Designing a minibinder against a bacterial bacteriocin-protection protein

A tyrosine sits on a helix of the target, a bacterial bacteriocin-protection protein, near a valine and a phenylalanine on its strands. A 65-residue minibinder with three helices lies across this patch and the neighbouring helices. All structures and outcomes here come from computational prediction, so real binding may differ.

Target sequence: MMVNKIMFRNRNEWRRWLQEHHNTESEIWLVYYKAHVSKESIRYAEAVEEALCFGWIDSQVRRIDDEKFMQRYTPRKEDSNWSASNKARVQKLIRQGMMTPAGLEKIKIAKRNKSWDRLTEIESEMRIPDDLAAAFSANPTAMENYNNLAPSHKKQYLWWLKSAKRASTRQTRIREIIARLEANIKPG

Starting binder sequence: MEEFKGIENLSDEEKKKKFDKVIREAAKKPGYLLLLEEYYDKLLEYYGPDIAEKYKRRVNAYLSR

Modelled complex:
């Protein structure tokens, strides 16, 4: 089956298409030249930004040839997760006054149904608390061994520390974490 | 793109090793999920989807460990 595909020269042409079609069309494939090719087309980074302004999102990519590839754009599904990159992009686009009501509505819906924060919660689970970070600064061997752990093992240490309710218990767990990591011992 | 200079000339096994190394180094930094996504975008834009998707598979493998 042939796909509907278009090469826009710049972000303004793509924005005009979105203005006219974002609430009636269900899909489009944008064609890009690769960055090293000296031929004019919309840039991938610009295309992603404009799509977000109208509540659309990029997905599948396909090779066309040595110089070109294409990428599918669709309206964002209301329960899809928001990536860290796209959250950063919309924050910028809001500051620049480029977001439309359609794009802002998608953000509002994602915050309401909890899909906005799911990936941020994963990143937050990996954040090293300030007191543990200070202990790592004092023990570079433990820091290096921690950094080399798989994400699941890092989470086990962080979760164990986080579950301590008393400051004394928390300090004891920090010392134990440092000692185990000095010996390069995994959690569990 | 300094992290991936010359990647197009590497064998598949060499690419896999290079990607794994870059991912491990990125994972040492706070906010590394965003950095890993930025690397995908750069690989896609410069080298195209074949190389970018190989990188993405290595990211997924790393995150599932």
């Amino acid at each position: 089956m042939m796909v509907n595909k278009i090469m826009f020269r710049n972000r303004n042409e793509w924005r005009r298409w979105l203005q006219e079609h974002h609430n009636t069309e269900s899909e489009i494939w944008l064609v890009y030249y690769k960055a090293h090719v000296s031929k004019e087309s919309i840039r991938y980074a610009e295309a992603v930004e404009e799509a977000l302004c109208f509540g659309w999102i990029d997905s599948q990519v396909r090779r066309i040839d040595d110089e070109k590839f294409m990428q599918r754009y669709t309206p964002r599904k209301e329960d899809s997760n928001w990536s860290a990159s796209n959250k950063a992009r919309v924050q910028k686009l809001i500051r620049q006054g480029m977001m439309t009501p359609a794009g802002l509505e998608k953000i509002k819906i994602a915050k309401r149904n909890k899909s906005w924060d799911r990936l941020t919660e994963i990143e937050s689970e990996m954040r090293i608390p300030d007191d543990l970070a200070a202990a790592f600064s004092a023990n570079p061997t433990a820091m290096e061994n921690y950094n080399n752990l798989a994400p699941s093992h890092k989470k086990q240490y962080l979760w164990w520390l986080k579950s301590a309710k008393r400051a004394s218990t928390r300090q004891t767990r920090i010392r134990e974490i440092i000692a185990r990591l000095e010996a390069n011992i995994k959690p569990g | 793109m300094e992290e991936f200079k010359g990647i197009e000339n590497l064998s598949d096994e060499e690419k896999k090793k290079k990607f794994d190394k870059v991912i491990r180094e990125a994972a040492k930094k706070p906010g590394y999920l965003l950095l890993l996504e930025e690397y995908y975008d750069k690989l896609l834009e410069y080298y195209g989807p074949d190389i970018a998707e190989k990188y993405k598979r290595r990211v997924n493998a790393y995150l599932s460990r």

Each variant is built on the best design so far and compared with it. Replacements are always in the binder, and target residues are marked as such.

Problem. What happens when L34A in helix 2 is combined with D50N in helix 3?

Solution. The pair is predicted to be deleterious. L34 rests against target A84 and S85, while D50 only grazes target R63. The variant cannot be placed reliably, so its contacts are unknown. The smaller side chain or the lost charge could be responsible.

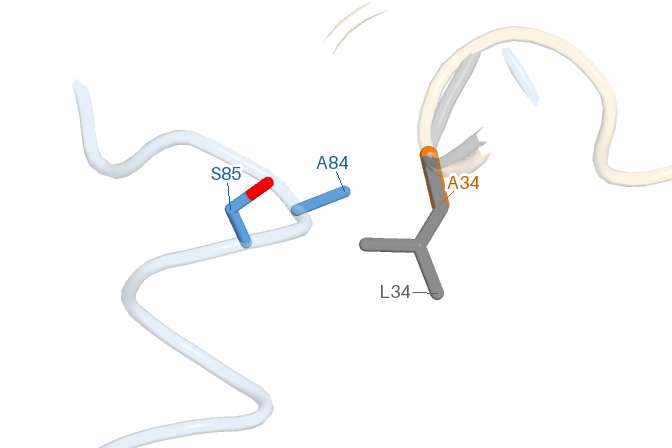
L34A near target A84 and S85, with the variant laid onto the earlier pose, the old side chain gray, the new one orange and target residues blue. Dashes in these pictures mark polar contacts in a single prediction; the text counts only contacts that most of the models share.

Problem. How does the binder respond to K28R in helix 1 together with L44Q in helix 2?

Solution. Predicted affinity falls sharply, and no dependable pose emerges. K28 lay against target N147, and L44 against target Y44, V61 and F69. Arginine keeps the charge, whereas glutamine brings a polar amide to a hydrophobic patch, but this variant cannot separate their effects.

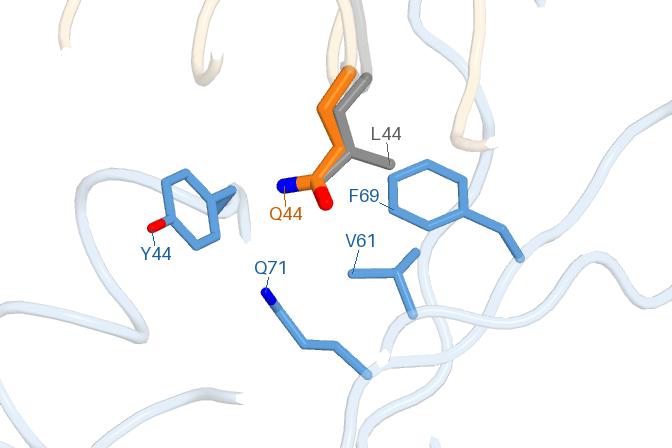
L44Q with target Y44, V61, F69 and Q71.

Problem. What comes of two glutamines in helix 2, E45Q and Y47Q?

Solution. This variant scores below the best design so far. E45 makes hydrogen bonds to the backbone of target A35 and Y44 and leans on the latter, while Y47 brushes target K34. The variant's placement is too uncertain to show which replacement matters.

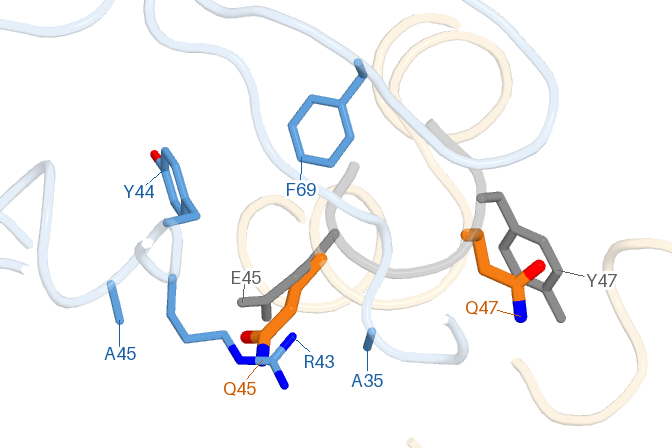
E45Q and Y47Q with target A35, R43, Y44, A45 and F69.

Problem. Does adding a negative charge to helix 3 through A61E make a difference?

Solution. The replacement is predicted to be neutral and is not kept. Neither side chain has a lasting contact with the target, so the charge probably finds no partner there.

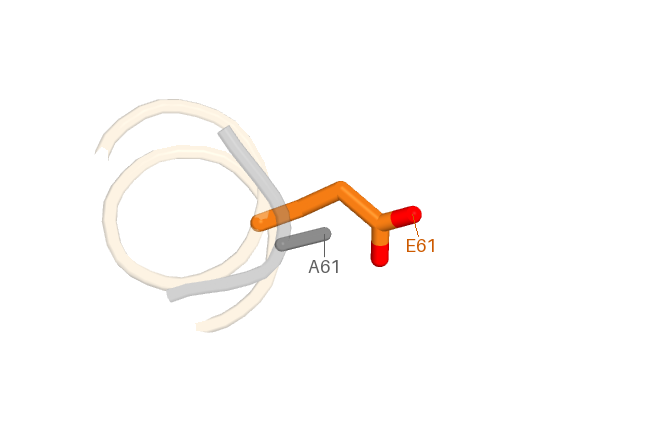
A61E, with no target residue close enough to draw.

Problem. What does G31Y do in the loop before helix 2?

Solution. Predicted affinity stays about level. G31 forms a backbone hydrogen bond to target E123, which the tyrosine only skims. However, the backbone of binder L33 takes up a bond to that glutamate, and binder Y32 meets target M126. These shifts may offset the loss, and glycine stays.

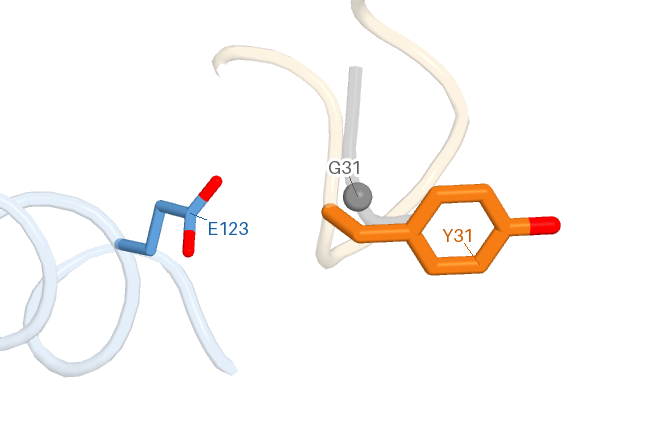
G31Y with target E123.

Problem. How does P49M, at the start of helix 3, fare?

Solution. It scores far below the best design so far. P49 nestles against target V61, R62, R63 and F69, whereas the methionine variant has no trustworthy pose. Proline's compact ring probably both fits these strands and fixes the start of the helix, which a long, flexible chain would struggle to do.

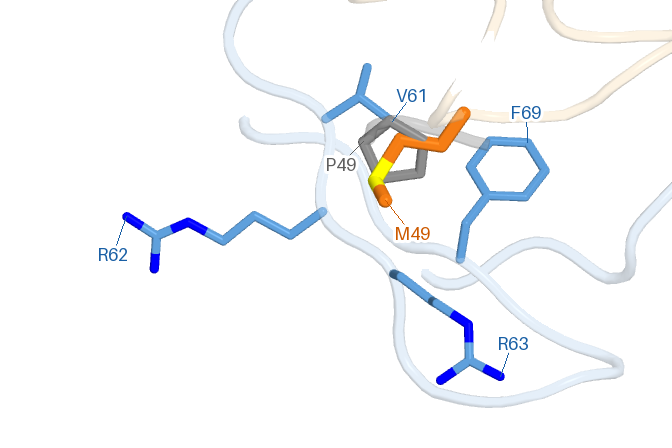
P49M with target V61, R62, R63 and F69.

Problem. What follows from L33Y, an aromatic replacement early in helix 2?

Solution. The prediction is essentially unchanged, and leucine stays. Both residues lie against target E123, so the ring appears to do the same job and add little.

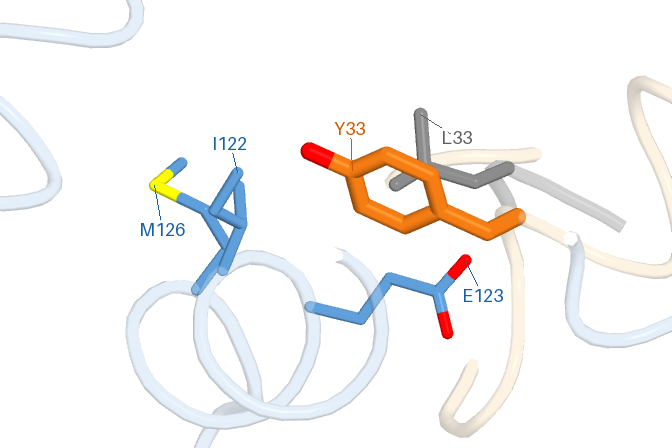
L33Y with target I122, E123 and M126.

Problem. What if A27L in helix 1 accompanies A61E?

Solution. The combination is predicted to be beneficial, and both replacements are carried forward. The contacts do not explain why. A27 grazed target K154, neither new side chain holds a steady contact, and binder Y62 leaves target P151. Since A61E alone is neutral, the gain may come from A27L or from the pairing.

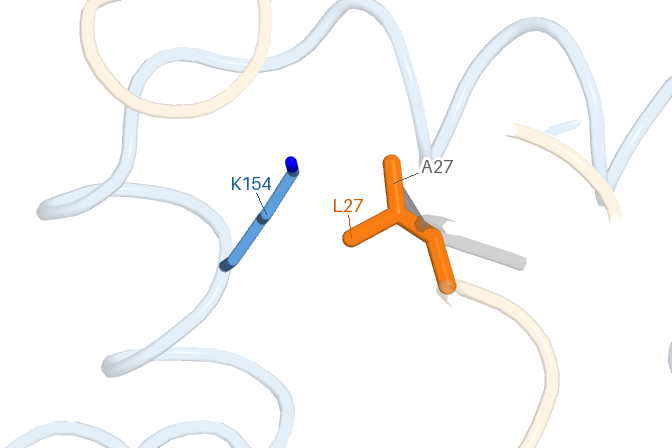
A27L with target K154.

Problem. What is the effect of reversing a charge in helix 2 with D41R?

Solution. The variant scores about level with the best design so far and is not adopted. D41 has a salt bridge with target R89 and a hydrogen bond to target Y44. Arginine keeps only the packing against that tyrosine, and binder E37 loses a bond to the backbone of target A84. These polar links seem dispensable in this setting.

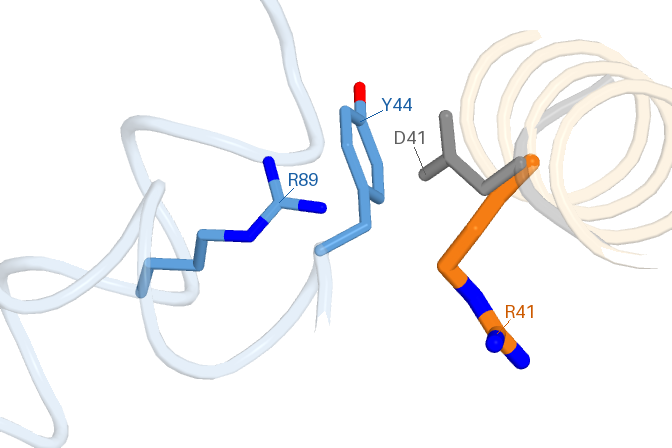
D41R with target Y44 and R89.

Problem. Does K29M, in the loop after helix 1, alter the prediction?

Solution. Predicted affinity hardly moves, so lysine remains. Neither residue engages the target steadily. Binder R24 gains a hydrogen bond to target N148 and binder K28 reaches target M143, but these additions bring no clear benefit.

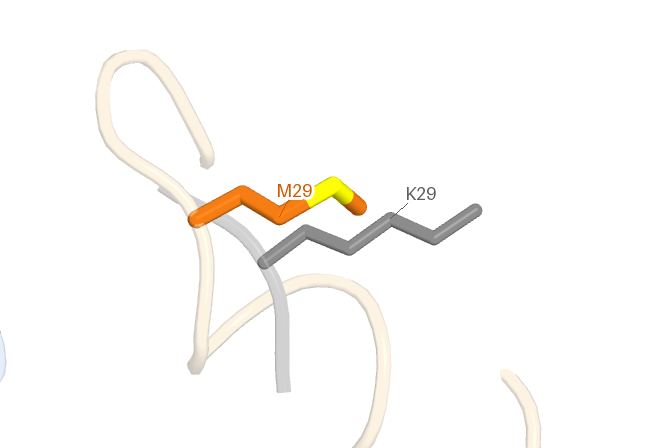
K29M, with no target residue near enough to show.

Problem. How does the design take L44R on its own?

Solution. The replacement is predicted to be strongly deleterious. Leucine's packing against target Y44, V61 and F69 gives way to an uncertain pose. A large charged group is probably hard to accommodate among these nonpolar surfaces.

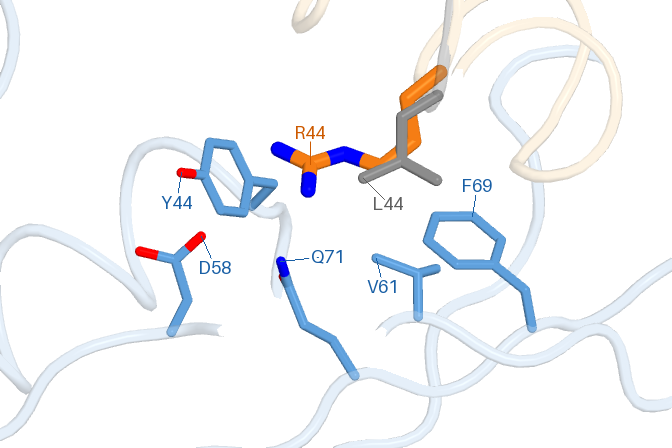
L44R with target Y44, D58, V61, F69 and Q71.

Problem. What happens with L33D, which puts an acid early in helix 2?

Solution. Predicted affinity falls. Leucine lay against target E123, but aspartate makes only glancing contact with it and with target A84. Binder Y32 loses its hold on target E123, and binder E37 its backbone bond to target A84. A new salt bridge from binder D50 to target R63 does not compensate. Since tyrosine is tolerated, position 33 probably needs bulk without a negative charge beside the target's glutamate.

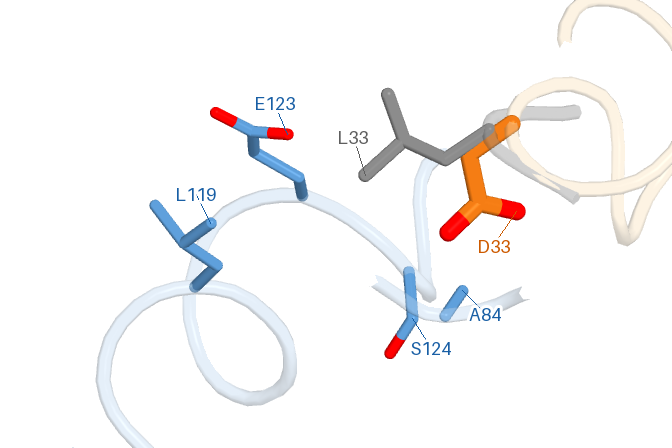
L33D with target A84, L119, E123 and S124.

Problem. What results from pairing L44K with Y46F in helix 2?

Solution. The pair scores below the best design so far. Lysine keeps leucine's contacts with target Y44, V61 and F69 and adds a hydrogen bond to target Q71. Phenylalanine rests on target A35, as tyrosine did. However, binder D41 loses its bond to target Y44, and binder E53 leaves target V61. Burying a charge may be costly, although Y46F could also contribute.

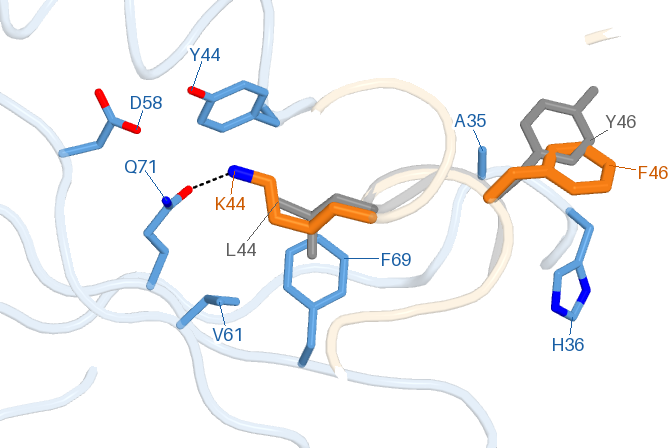
L44K and Y46F with target A35, H36, Y44, D58, V61, F69 and Q71.

Problem. Does removing a hydroxyl from the start of helix 2 with Y32F matter?

Solution. Predicted affinity rises, and the replacement is kept. Phenylalanine retains tyrosine's backbone hydrogen bond and packing with target E123 and also reaches target M126 and R127. The less polar ring may settle more readily against the methionine. Elsewhere, binder R24 meets target N147, and binder S64 meets target P151.

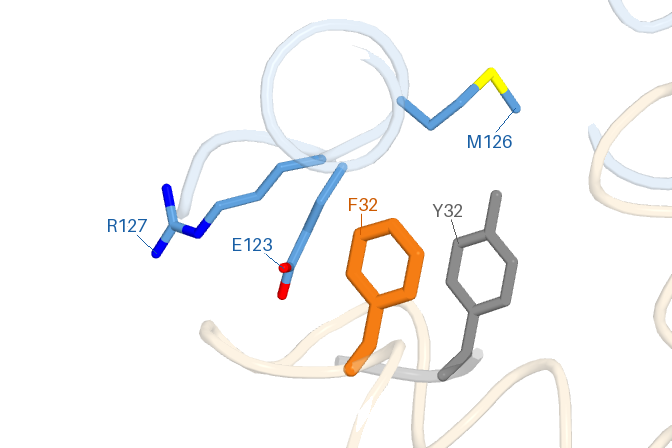
Y32F with target E123, M126 and R127.

Problem. What does the slightly larger side chain of A26V do in helix 1?

Solution. It is predicted to be beneficial and joins the design. Neither residue has a stable contact with the target, so the interface offers no explanation. Better packing within the binder is one possibility.

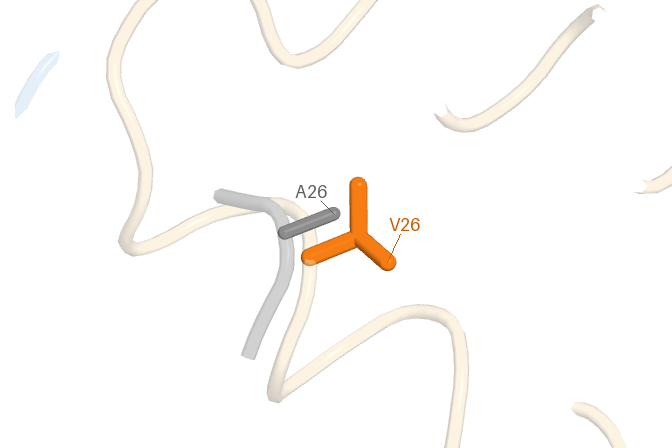
A26V, with no target residue within drawing range.

Problem. How does the nonpolar replacement D41M fare in helix 2?

Solution. This variant scores below the best design so far. Methionine still touches target Y44 but has no salt bridge to target R89. Binder L33 also slips from target T120 and I122, and binder E37 stops packing against target A84. Arginine gave up the bridge without penalty in an earlier design, so that loss alone is an incomplete explanation. The position may prefer a polar side chain.

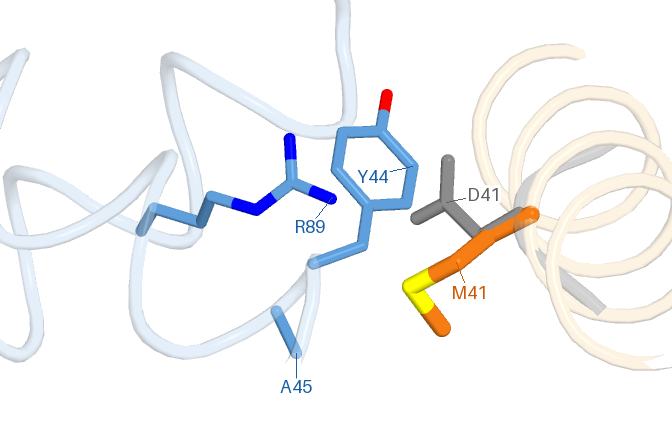
D41M with target Y44, A45 and R89.

Problem. What about L44M, which exchanges one hydrophobic side chain for another?

Solution. Predicted affinity drops steeply. Methionine meets target Y44, V61 and F69 just as leucine does, yet binder L33 parts from target T120 and I122, and binder E53 from target V61. Every variant that alters position 44 scores lower, which suggests that leucine's branched shape matters as well as its hydrophobicity.

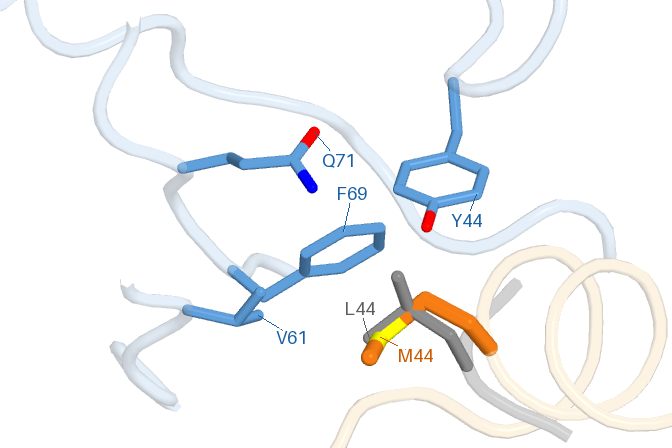
L44M with target Y44, V61, F69 and Q71.

The best design overall carries A26V, A27L, Y32F and A61E. It scores far above the start, and its interface is predicted with confidence.

Final binder sequence: MEEFKGIENLSDEEKKKKFDKVIREVLKKPGFLLLLEEYYDKLLEYYGPDIAEKYKRRVNEYLSR

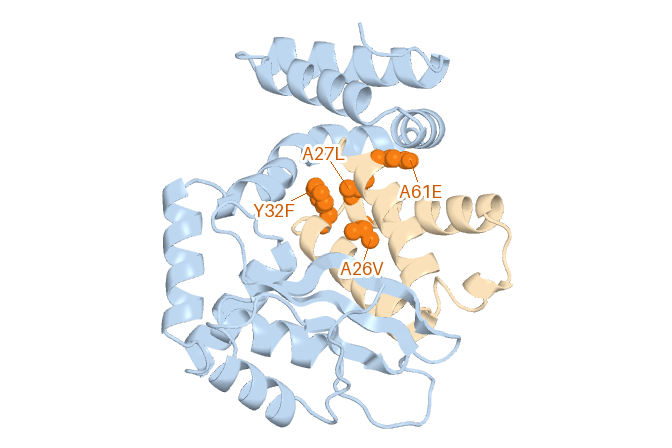
The final complex, with the target pale blue, the binder pale orange and side chains that differ from the start as orange spheres.

The predictions favor a binder that covers target Y44, V61 and F69 with leucine at position 44 and meets the strands with proline at 49. They disfavor long or charged side chains at 44, and methionine at either position. Around target E123 and M126, they favor phenylalanine at 32 and a bulky, uncharged residue at 33, with aspartate there best avoided.

Between these patches, binder L34 and E37 engage target A84 and S85, and binder E45 bonds to the target backbone, though none is tested alone. Position 41, near target R89, appears to accept either charge better than methionine. Away from the contacts, the predictions favor valine at 26 and the pairing of leucine at 27 with glutamate at 61, so positions that do not touch the target also deserve attention.